Scientist: The target is a BRCT domain-containing protein from Chloroflexota.

Target sequence: MESSPSLMELAARRKKQFRILIAENTIYPLATITYHGPSPDLATKIIVGILPAVDQSPIIKEWSGEGIAEDVDSAREISFFVKQHGAERVITSEWVLSCSHVEGVDYPEGEECPQCPAWQGIKSS

Starting nanobody: QVQLVESGGGMVQPGGSLRLSCAASGFTFSDYSMSWVRRAPGKGPEWVSTIGAFLDITSYADSVKGRFTISRDNAKNTLYLQMNSLKPEDTALYYCTASRNFFGPKNPRRFDYWGQGTQVTVSS

The two are predicted to dock like this:
Amino acid sequence: MESSPSLMELAARRKKQFRILIAENTIYPLATITYHGPSPDLATKIIVGILPAVDQSPIIKEWSGEGIAEDVDSAREISFFVKQHGAERVITSEWVLSCSHVEGVDYPEGEECPQCPAWQGIKSS
Amino acid sequence: QVQLVESGGGMVQPGGSLRLSCAASGFTFSDYSMSWVRRAPGKGPEWVSTIGAFLDITSYADSVKGRFTISRDNAKNTLYLQMNSLKPEDTALYYCTASRNFFGPKNPRRFDYWGQGTQVTVSS
């Protein structure tokens, strides 16, 4: 049985995610914002990754809570964090993710995560 | 009471330009993600562009990328859409919308407030 990923492993997966999703002309520093939760319409966690340059480890921070996607105070904190790291480009997820696994890194691009059965059939749009 | 009032529509020839405005009141404008949605005759609503709160993250439908530019002025509580290189296919009623998706996740069911729209007609 696999253990839950450590913060260090999540940062490494995030770095790979950015490399696959980002063309060679991407502007750094780069921020990504991903939403996570038990259903496509309910986020309970937001993960922000700052990639200062192509070669550098991402800086990862999380915000959690019921209604986190609509919490103004958390949004202001996230905005400050992104600006504090000078992110030139920000990319957000298209929908709520059920896990930390990354499309195009942990499973084939255009497919659903095999370890997140709660979302099967939803990402086809 | 929340109000979103669009303006700047009109009739223009293909290749022309228009700038739409949306004046907002009744909510804290700077806290909301703002979008333009259009409805062409005989068609359902089509998302055009979004600008997020706080970080001003912009996104565009493929049909308008490179021609339209969304912007906001939080001091004036106003949303803008600069439309260049207009085509007959851009003819539609353009609505200003607001949502709590602060960084602009793509979920069209999350538009909390809607204006009444401004008409854009592109005809030769």
């Amino acid at each position: 049985m696999e253990s839950s990923p450590s913060l260090m492993e999540l940062a490494a997966r995030r770095k790979k995610q950015f490399r696959i999703l980002i063309a060679e002309n991407t502007i750094y520093p780069l921020a990504t914002i991903t939403y996570h939760g038990p259903s496509p319409d309910l986020a309970t966690k937001i993960i922000v990754g700052i990639l200062p340059a192509v070669d550098q480890s991402p800086i990862i921070k999380e915000w959690s809570g019921e209604g986190i996607a609509e919490d103004v105070d958390s949004a202001r904190e996230i905005s400050f964090f992104v600006k504090q790291h000078g992110a030139e480009r920000v990319i957000t997820s298209e929908w709520v993710l059920s896990c930390s696994h990354v499309e195009g890194v942990d499973y084939p691009e255009g497919e659903e995560c095999p370890q997140c059965p709660a979302w099967q059939g939803i990402k086809s749009s | 009471q929340v109000q979103l009032v669009e303006s700047g529509g009109g009739m223009v020839q293909p290749g022309g330009s228009l700038r739409l405005s949306c004046a907002a009141s009744g909510f804290t404008f700077s806290d909301y993600s703002m979008s333009w949605v259009r409805r062409a005759p005989g068609k359902g609503p089509e998302w055009v562009s979004t600008i997020g709160a706080f970080l001003d993250i912009t996104s565009y439908a493929d049909s308008v990328k490179g021609r339209f530019t969304i912007s906001r002025d939080n001091a004036k509580n106003t949303l803008y859409l600069q439309m260049n290189s207009l085509k007959p296919e851009d003819t539609a009623l353009y609505y200003c919308t607001a949502s709590r998706n602060f960084f602009g996740p793509k979920n069209p069911r999350r538009f909390d407030y809607w204006g009444q729209g401004t008409q854009v007609t592109v005809s030769s």

Colleague: None of these binders has been made or assayed; structures and outcomes alike are predictions.

Scientist: Numbering each chain sequentially, the first trial changes binder Leu55 to Trp in CDR2. What happens?

Colleague: It is predicted to impair binding severely. Leu55 rests against Ser79, Val82 and Lys83 on a target helix, whereas the Trp variant cannot be placed reliably. The double ring may be too bulky there.

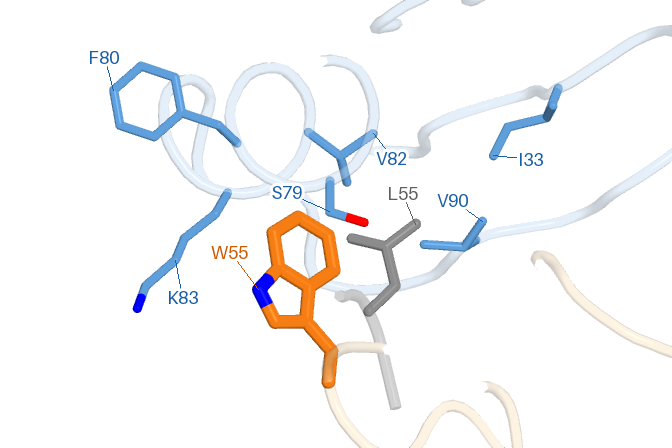
Leu55 to Trp, with the old side chain gray, the new one orange and target residues, including Ser79, Val82 and Lys83, blue. Here and below, any dashes link polar atoms that lie close in one sampled model; the text follows the consensus of the predictions, so the two can differ.

Scientist: What about binder Leu55 to Gln?

Colleague: The calculation strongly disfavors it, and again gives no dependable pose. Gln is close to Leu in size but polar, which suggests that the patch around target Val82 needs a hydrophobic partner.

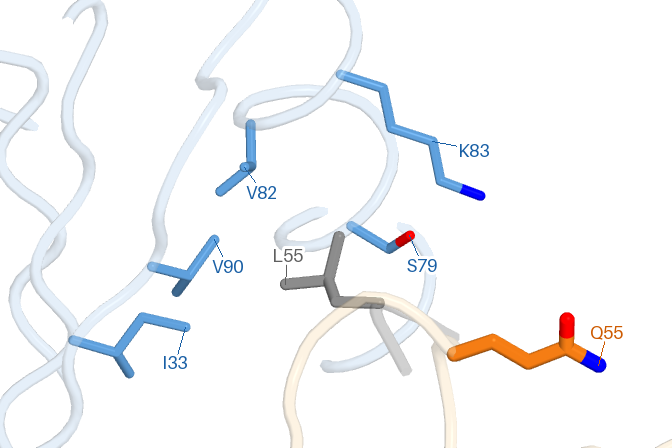
Leu55 to Gln, laid onto the earlier pose beside target Ser79, Val82 and Lys83.

Scientist: Suppose the binder takes Leu55 to Thr and Ile57 to Asn in CDR2, plus Phe103 to Tyr in CDR3.

Colleague: That is expected to hurt badly. In the incumbent, still the starting design, Ile57 touches target Val90, and Phe103 lies against target Ile33, Ala75 and Ile78. All three edits add polarity at largely nonpolar contacts, but the variant's pose is uncertain and no single edit can be blamed.

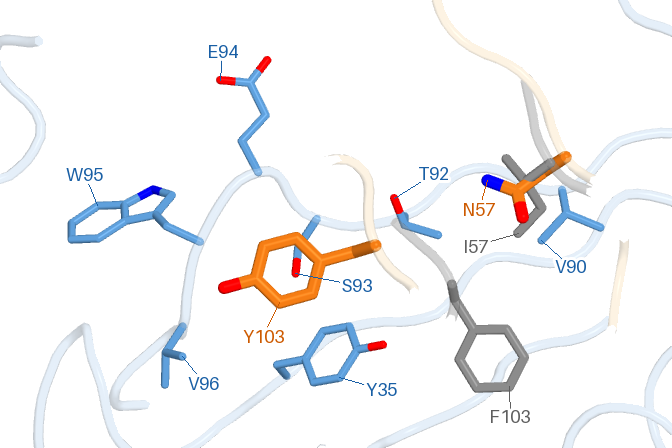
Phe103 to Tyr and Ile57 to Asn, laid onto the earlier pose near target Tyr35, Val90 and Thr92.

Scientist: And Lys106 to Arg, in the binder's CDR3?

Colleague: Predicted binding is about the same, so the incumbent stays. Arg loses Lys's packing against target Glu94 but keeps the salt bridge, so either positive side chain seems to suit that acidic loop residue.

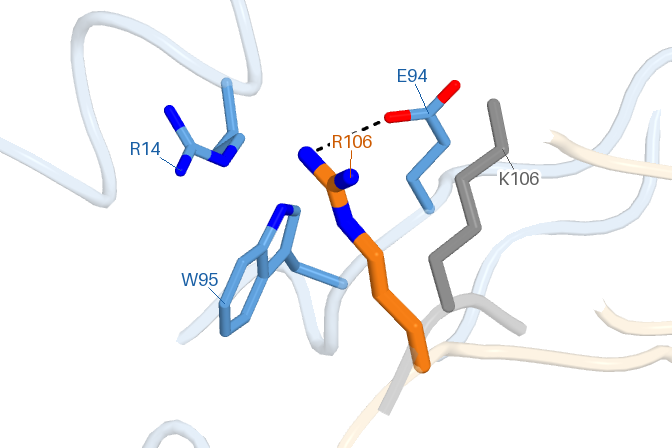
Lys106 to Arg, with target Arg14, Glu94 and Trp95.

Scientist: How does binder Ile57 to Asn fare alone?

Colleague: The calculation is essentially indifferent, and the edit is not kept. Asn still touches Val90 on a target strand, while binder Arg100 loses its contact with target Glu70. This edit alone therefore doesn't account for the earlier triple's result.

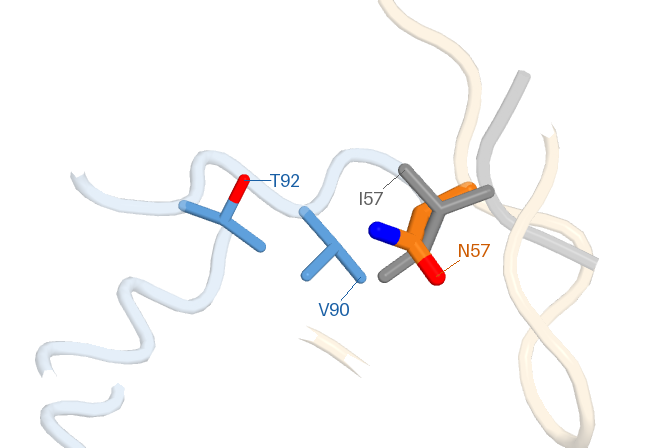
Ile57 to Asn, with target Val90 and Thr92.

Scientist: What if binder Leu55 to Phe comes with Arg100 to Gln and Arg109 to Lys in CDR3?

Colleague: Together they are predicted to destabilize the complex. Phe55 keeps target Ser79 and Val82, trading Lys83 for Ile33 and Val90. The incumbent's Arg100 touches target Glu70 and its Arg109 forms a salt bridge with target Asp41, but neither replacement holds a steady contact. The cost could come from either loop.

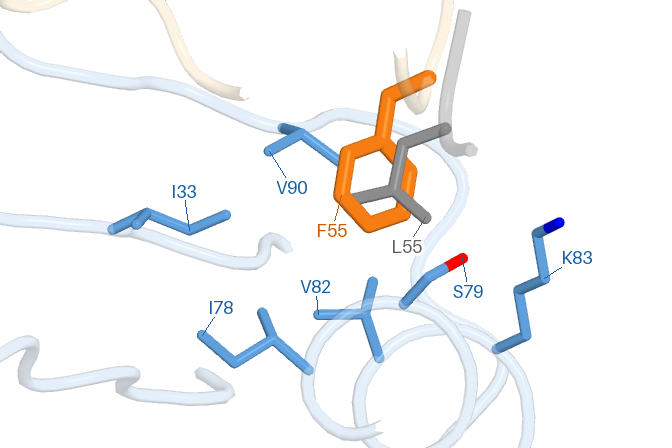
Leu55 to Phe, with target Ile33, Ser79, Val82, Lys83 and Val90.

Scientist: In the binder's CDR1, what does Asp31 to Met do?

Colleague: It is expected to hurt. Asp31 forms a salt bridge with Arg76 on the target helix, and with Met the binder's placement becomes doubtful. A greasy side chain may be a poor neighbor for that charged residue.

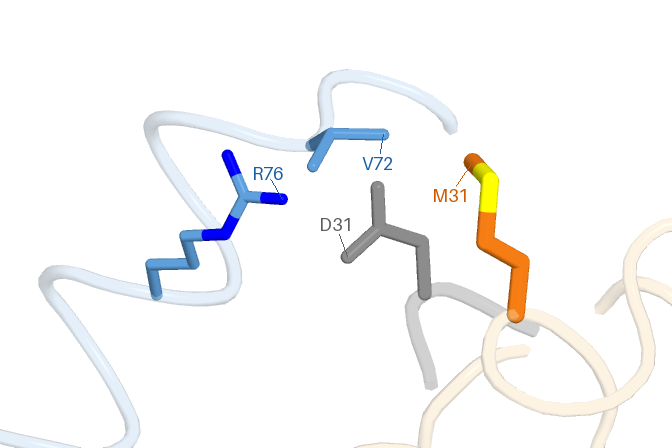
Asp31 to Met, with target Val72 and Arg76.

Scientist: How about binder Phe54 to Tyr in CDR2, with Phe102 to Tyr and Phe103 to Met in CDR3?

Colleague: This set is predicted to improve binding, and it becomes the incumbent. Tyr54 keeps Phe's contacts with target Ala75, Arg76 and Ser79, and its backbone hydrogen bond to Lys83. Tyr102 touches only target Glu70, where Phe spans Ala69 through Val72 and Ala75. Met103 gives up target Ile33, keeps Ala75 and Ile78, and adds a backbone-to-backbone hydrogen bond with Ala69.

Elsewhere, binder Ile57 reaches target Thr92, binder Gly104 makes a backbone hydrogen bond to target Tyr35, and binder Pro105 meets target Trp95, while binder Arg100 leaves target Glu70. Flexible Met may let CDR3 settle more closely, but the three edits share the credit.

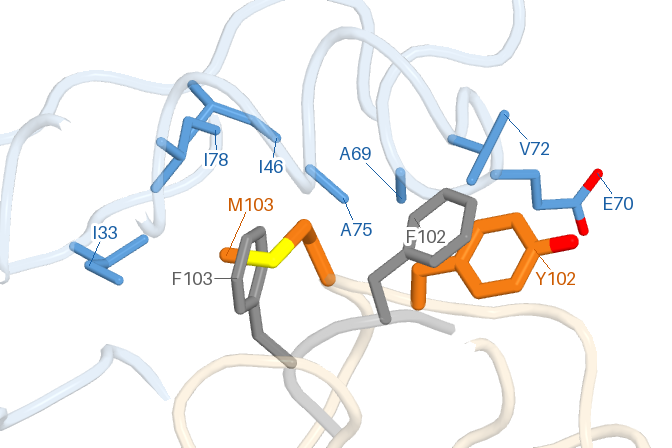
Phe103 to Met and Phe102 to Tyr, with target Ala69, Glu70, Ala75 and Ile78.

Scientist: On that incumbent, what comes of binder Ile57 to Tyr?

Colleague: The complex is predicted to be greatly destabilized. Ile57 sits on target Val90 and Thr92, and no trustworthy pose emerges with Tyr. Since Asn is tolerated in the starting design, bulk is a likelier problem than polarity.

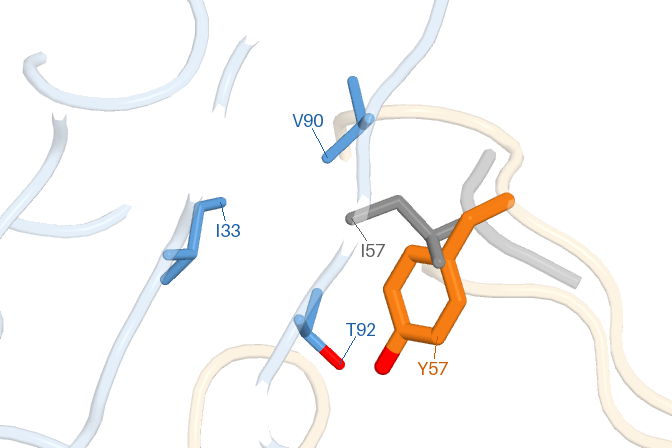
Ile57 to Tyr, with target Ile33, Val90 and Thr92.

Scientist: Take three neighbors in the binder's CDR3: Gly104 to Leu, Pro105 to Trp and Lys106 to Asn.

Colleague: They are heavily disfavored by the calculation. Leu104 loses the hydrogen bond to target Tyr35 and only grazes Glu94. Trp105 has no stable contact to replace proline's with target Trp95, and Asn106, like the incumbent's Lys, merely brushes target Glu94. Gly and Pro have unusual backbone preferences, so replacing both may reshape the loop.

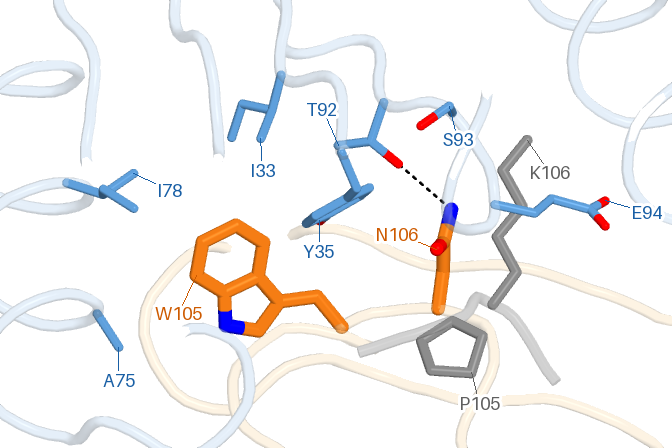
Pro105 to Trp and Lys106 to Asn, with the old binder laid onto the new pose near target Tyr35, Thr92 and Glu94.

Scientist: What about binder Asp31 to Gln?

Colleague: It is expected neither to help nor to hurt, so Asp stays. The salt bridge with target Arg76 fades to a glancing touch. Set beside the Met result, this suggests that polarity matters more here than charge.

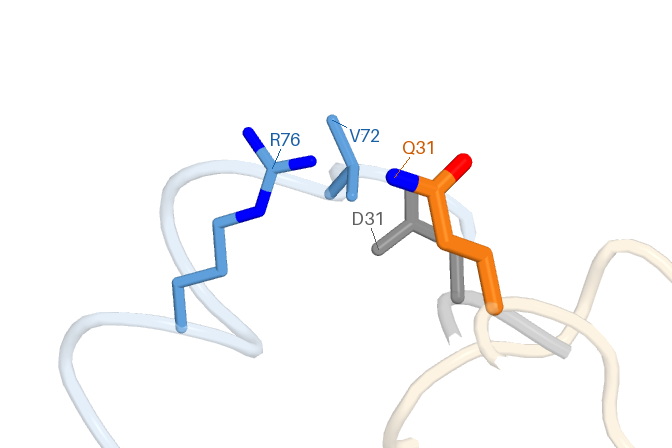
Asp31 to Gln, with target Val72 and Arg76.

Scientist: And binder Asp31 to Ser, Leu55 to Tyr and Met103 to Val together?

Colleague: They are predicted to impair binding sharply. The incumbent's residues all meet the target helix, at Arg76, Val82 and Ile78 among others, while the variant has no reliable placement. Tyr55 may crowd the helix and Val103 may be too short, though this trial isolates neither.

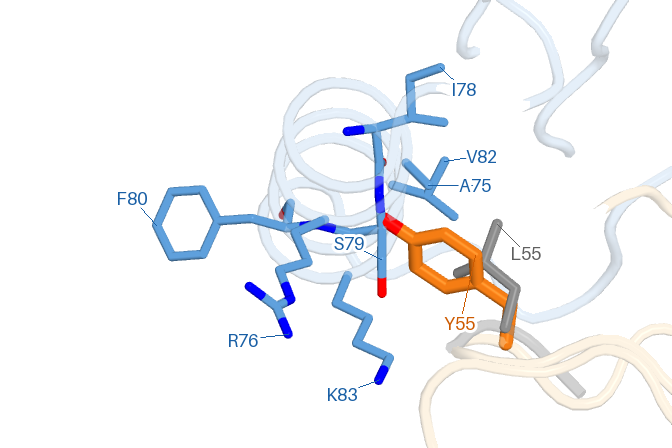
Leu55 to Tyr, laid onto the earlier pose beside target Ser79, Val82 and Lys83.

Scientist: What does binder Pro105 to Ile do by itself?

Colleague: The calculation disfavors it. Ile keeps target Trp95 and adds Tyr35, binder Tyr54 gains target Val72, and binder Lys106 gains a salt bridge with target Glu94. However, the backbone hydrogen bonds from binder Met103 and Gly104 to target Ala69 and Tyr35 disappear. Proline's ring may hold a loop shape worth more than the added contacts.

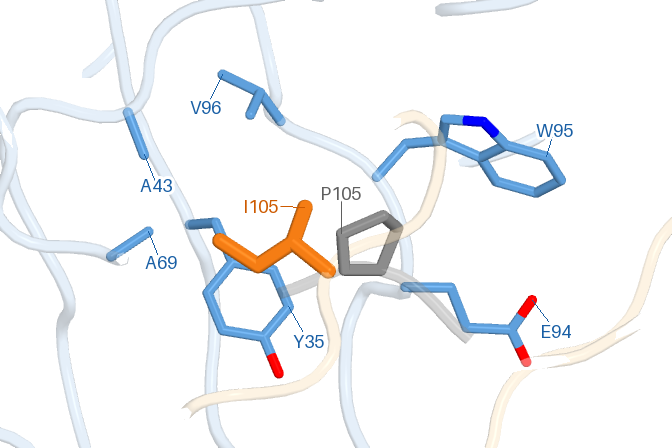
Pro105 to Ile, with target Tyr35, Ala69, Glu94 and Trp95.

Scientist: Suppose binder Asp31 to Leu joins Asn101 to Trp and Met103 to Val in CDR3.

Colleague: That is expected to hurt a great deal. The edits remove the charge that pairs with target Arg76, shorten the side chain lying on target Ala75 and Ile78, and put a large ring where Asn only skims target Ala69 and Glu70. The new pose is too uncertain to show which matters most.

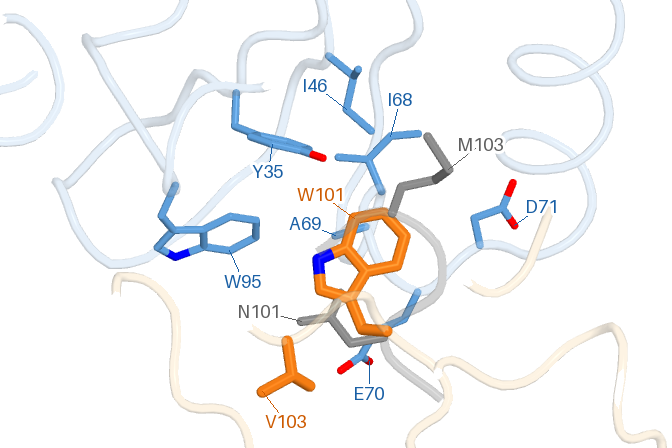
Asn101 to Trp and Met103 to Val, laid onto the earlier pose near target Tyr35, Ala69 and Glu70.

Scientist: How about binder Asp31 to Leu, Tyr54 to Phe and Leu55 to Pro?

Colleague: These are predicted to destabilize the complex severely, leaving no credible pose. All three positions line the target helix in the incumbent. Phe54 makes the same contacts as Tyr in the starting design, so suspicion falls more on a nonpolar residue 31, or on proline constraining CDR2 and removing Leu's packing.

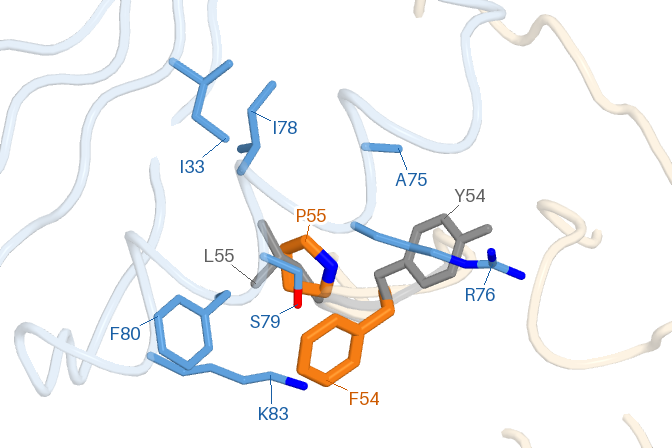
Tyr54 to Phe and Leu55 to Pro, laid onto the earlier pose beside target Ala75, Arg76, Ser79 and Lys83.

Scientist: And Gly52 to Lys, in the binder's CDR2?

Colleague: It is predicted to stabilize the complex, and it is carried forward. Neither Gly nor Lys holds a steady contact with the target. Elsewhere, binder Asp31 gains target Val72, and binder Lys106 and Arg110 form salt bridges with target Glu94 and Glu70 respectively, while binder Met103 loses its hydrogen bond with target Ala69. The effect looks indirect, and the contacts don't reveal how it arises.

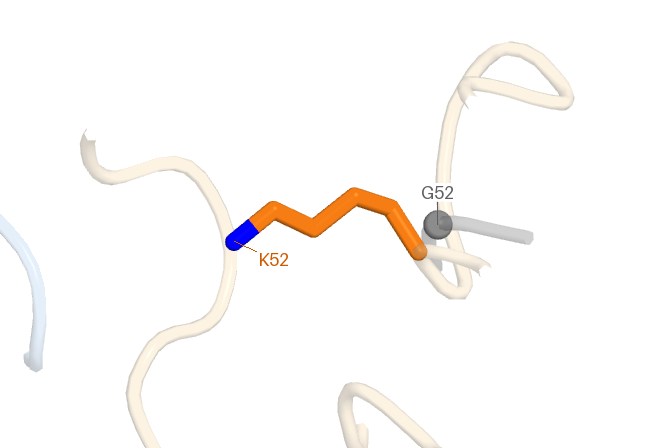
Gly52 to Lys, with no target residue close enough to be drawn.

Scientist: Which design comes out best overall?

Colleague: This incumbent, which carries Gly52 to Lys, Phe54 to Tyr, Phe102 to Tyr and Phe103 to Met. The calculation favors it far above the start, and its interface is modelled with confidence.

Final nanobody: QVQLVESGGGMVQPGGSLRLSCAASGFTFSDYSMSWVRRAPGKGPEWVSTIKAYLDITSYADSVKGRFTISRDNAKNTLYLQMNSLKPEDTALYYCTASRNYMGPKNPRRFDYWGQGTQVTVSS

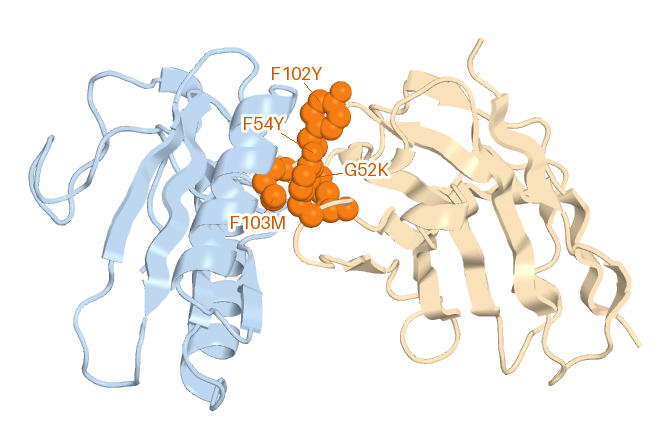
The final complex, with the target pale blue, the binder pale orange and side chains that differ from the start as orange spheres.

Scientist: So what does this target want from a binder?

Colleague: The predictions favor covering the target helix from Val72 to Lys83 with an aromatic ring at binder position 54, a medium hydrophobic side chain like Leu at 55, and a hydrophobic one at 103, where Met is favored in company with Tyr54 and Tyr102. Binder position 57 suits a compact residue against target Val90.

In CDR3, they favor keeping Gly104 and Pro105 against target Tyr35 and Trp95. The final loop also uses its backbone, with binder Tyr102 hydrogen-bonded to target Ala69, binder Met103 and Gly104 to target Tyr35, and binder Lys106 to target Glu94. Around this core, they favor a polar residue 31 by target Arg76, positive residues 106 and 110 by target Glu94 and Glu70, and Lys52 away from direct contact.

The changes to avoid, by these predictions, are a very bulky or polar residue at binder position 55, a large ring at 57, a greasy residue at 31, and replacing the Gly104–Pro105 pair.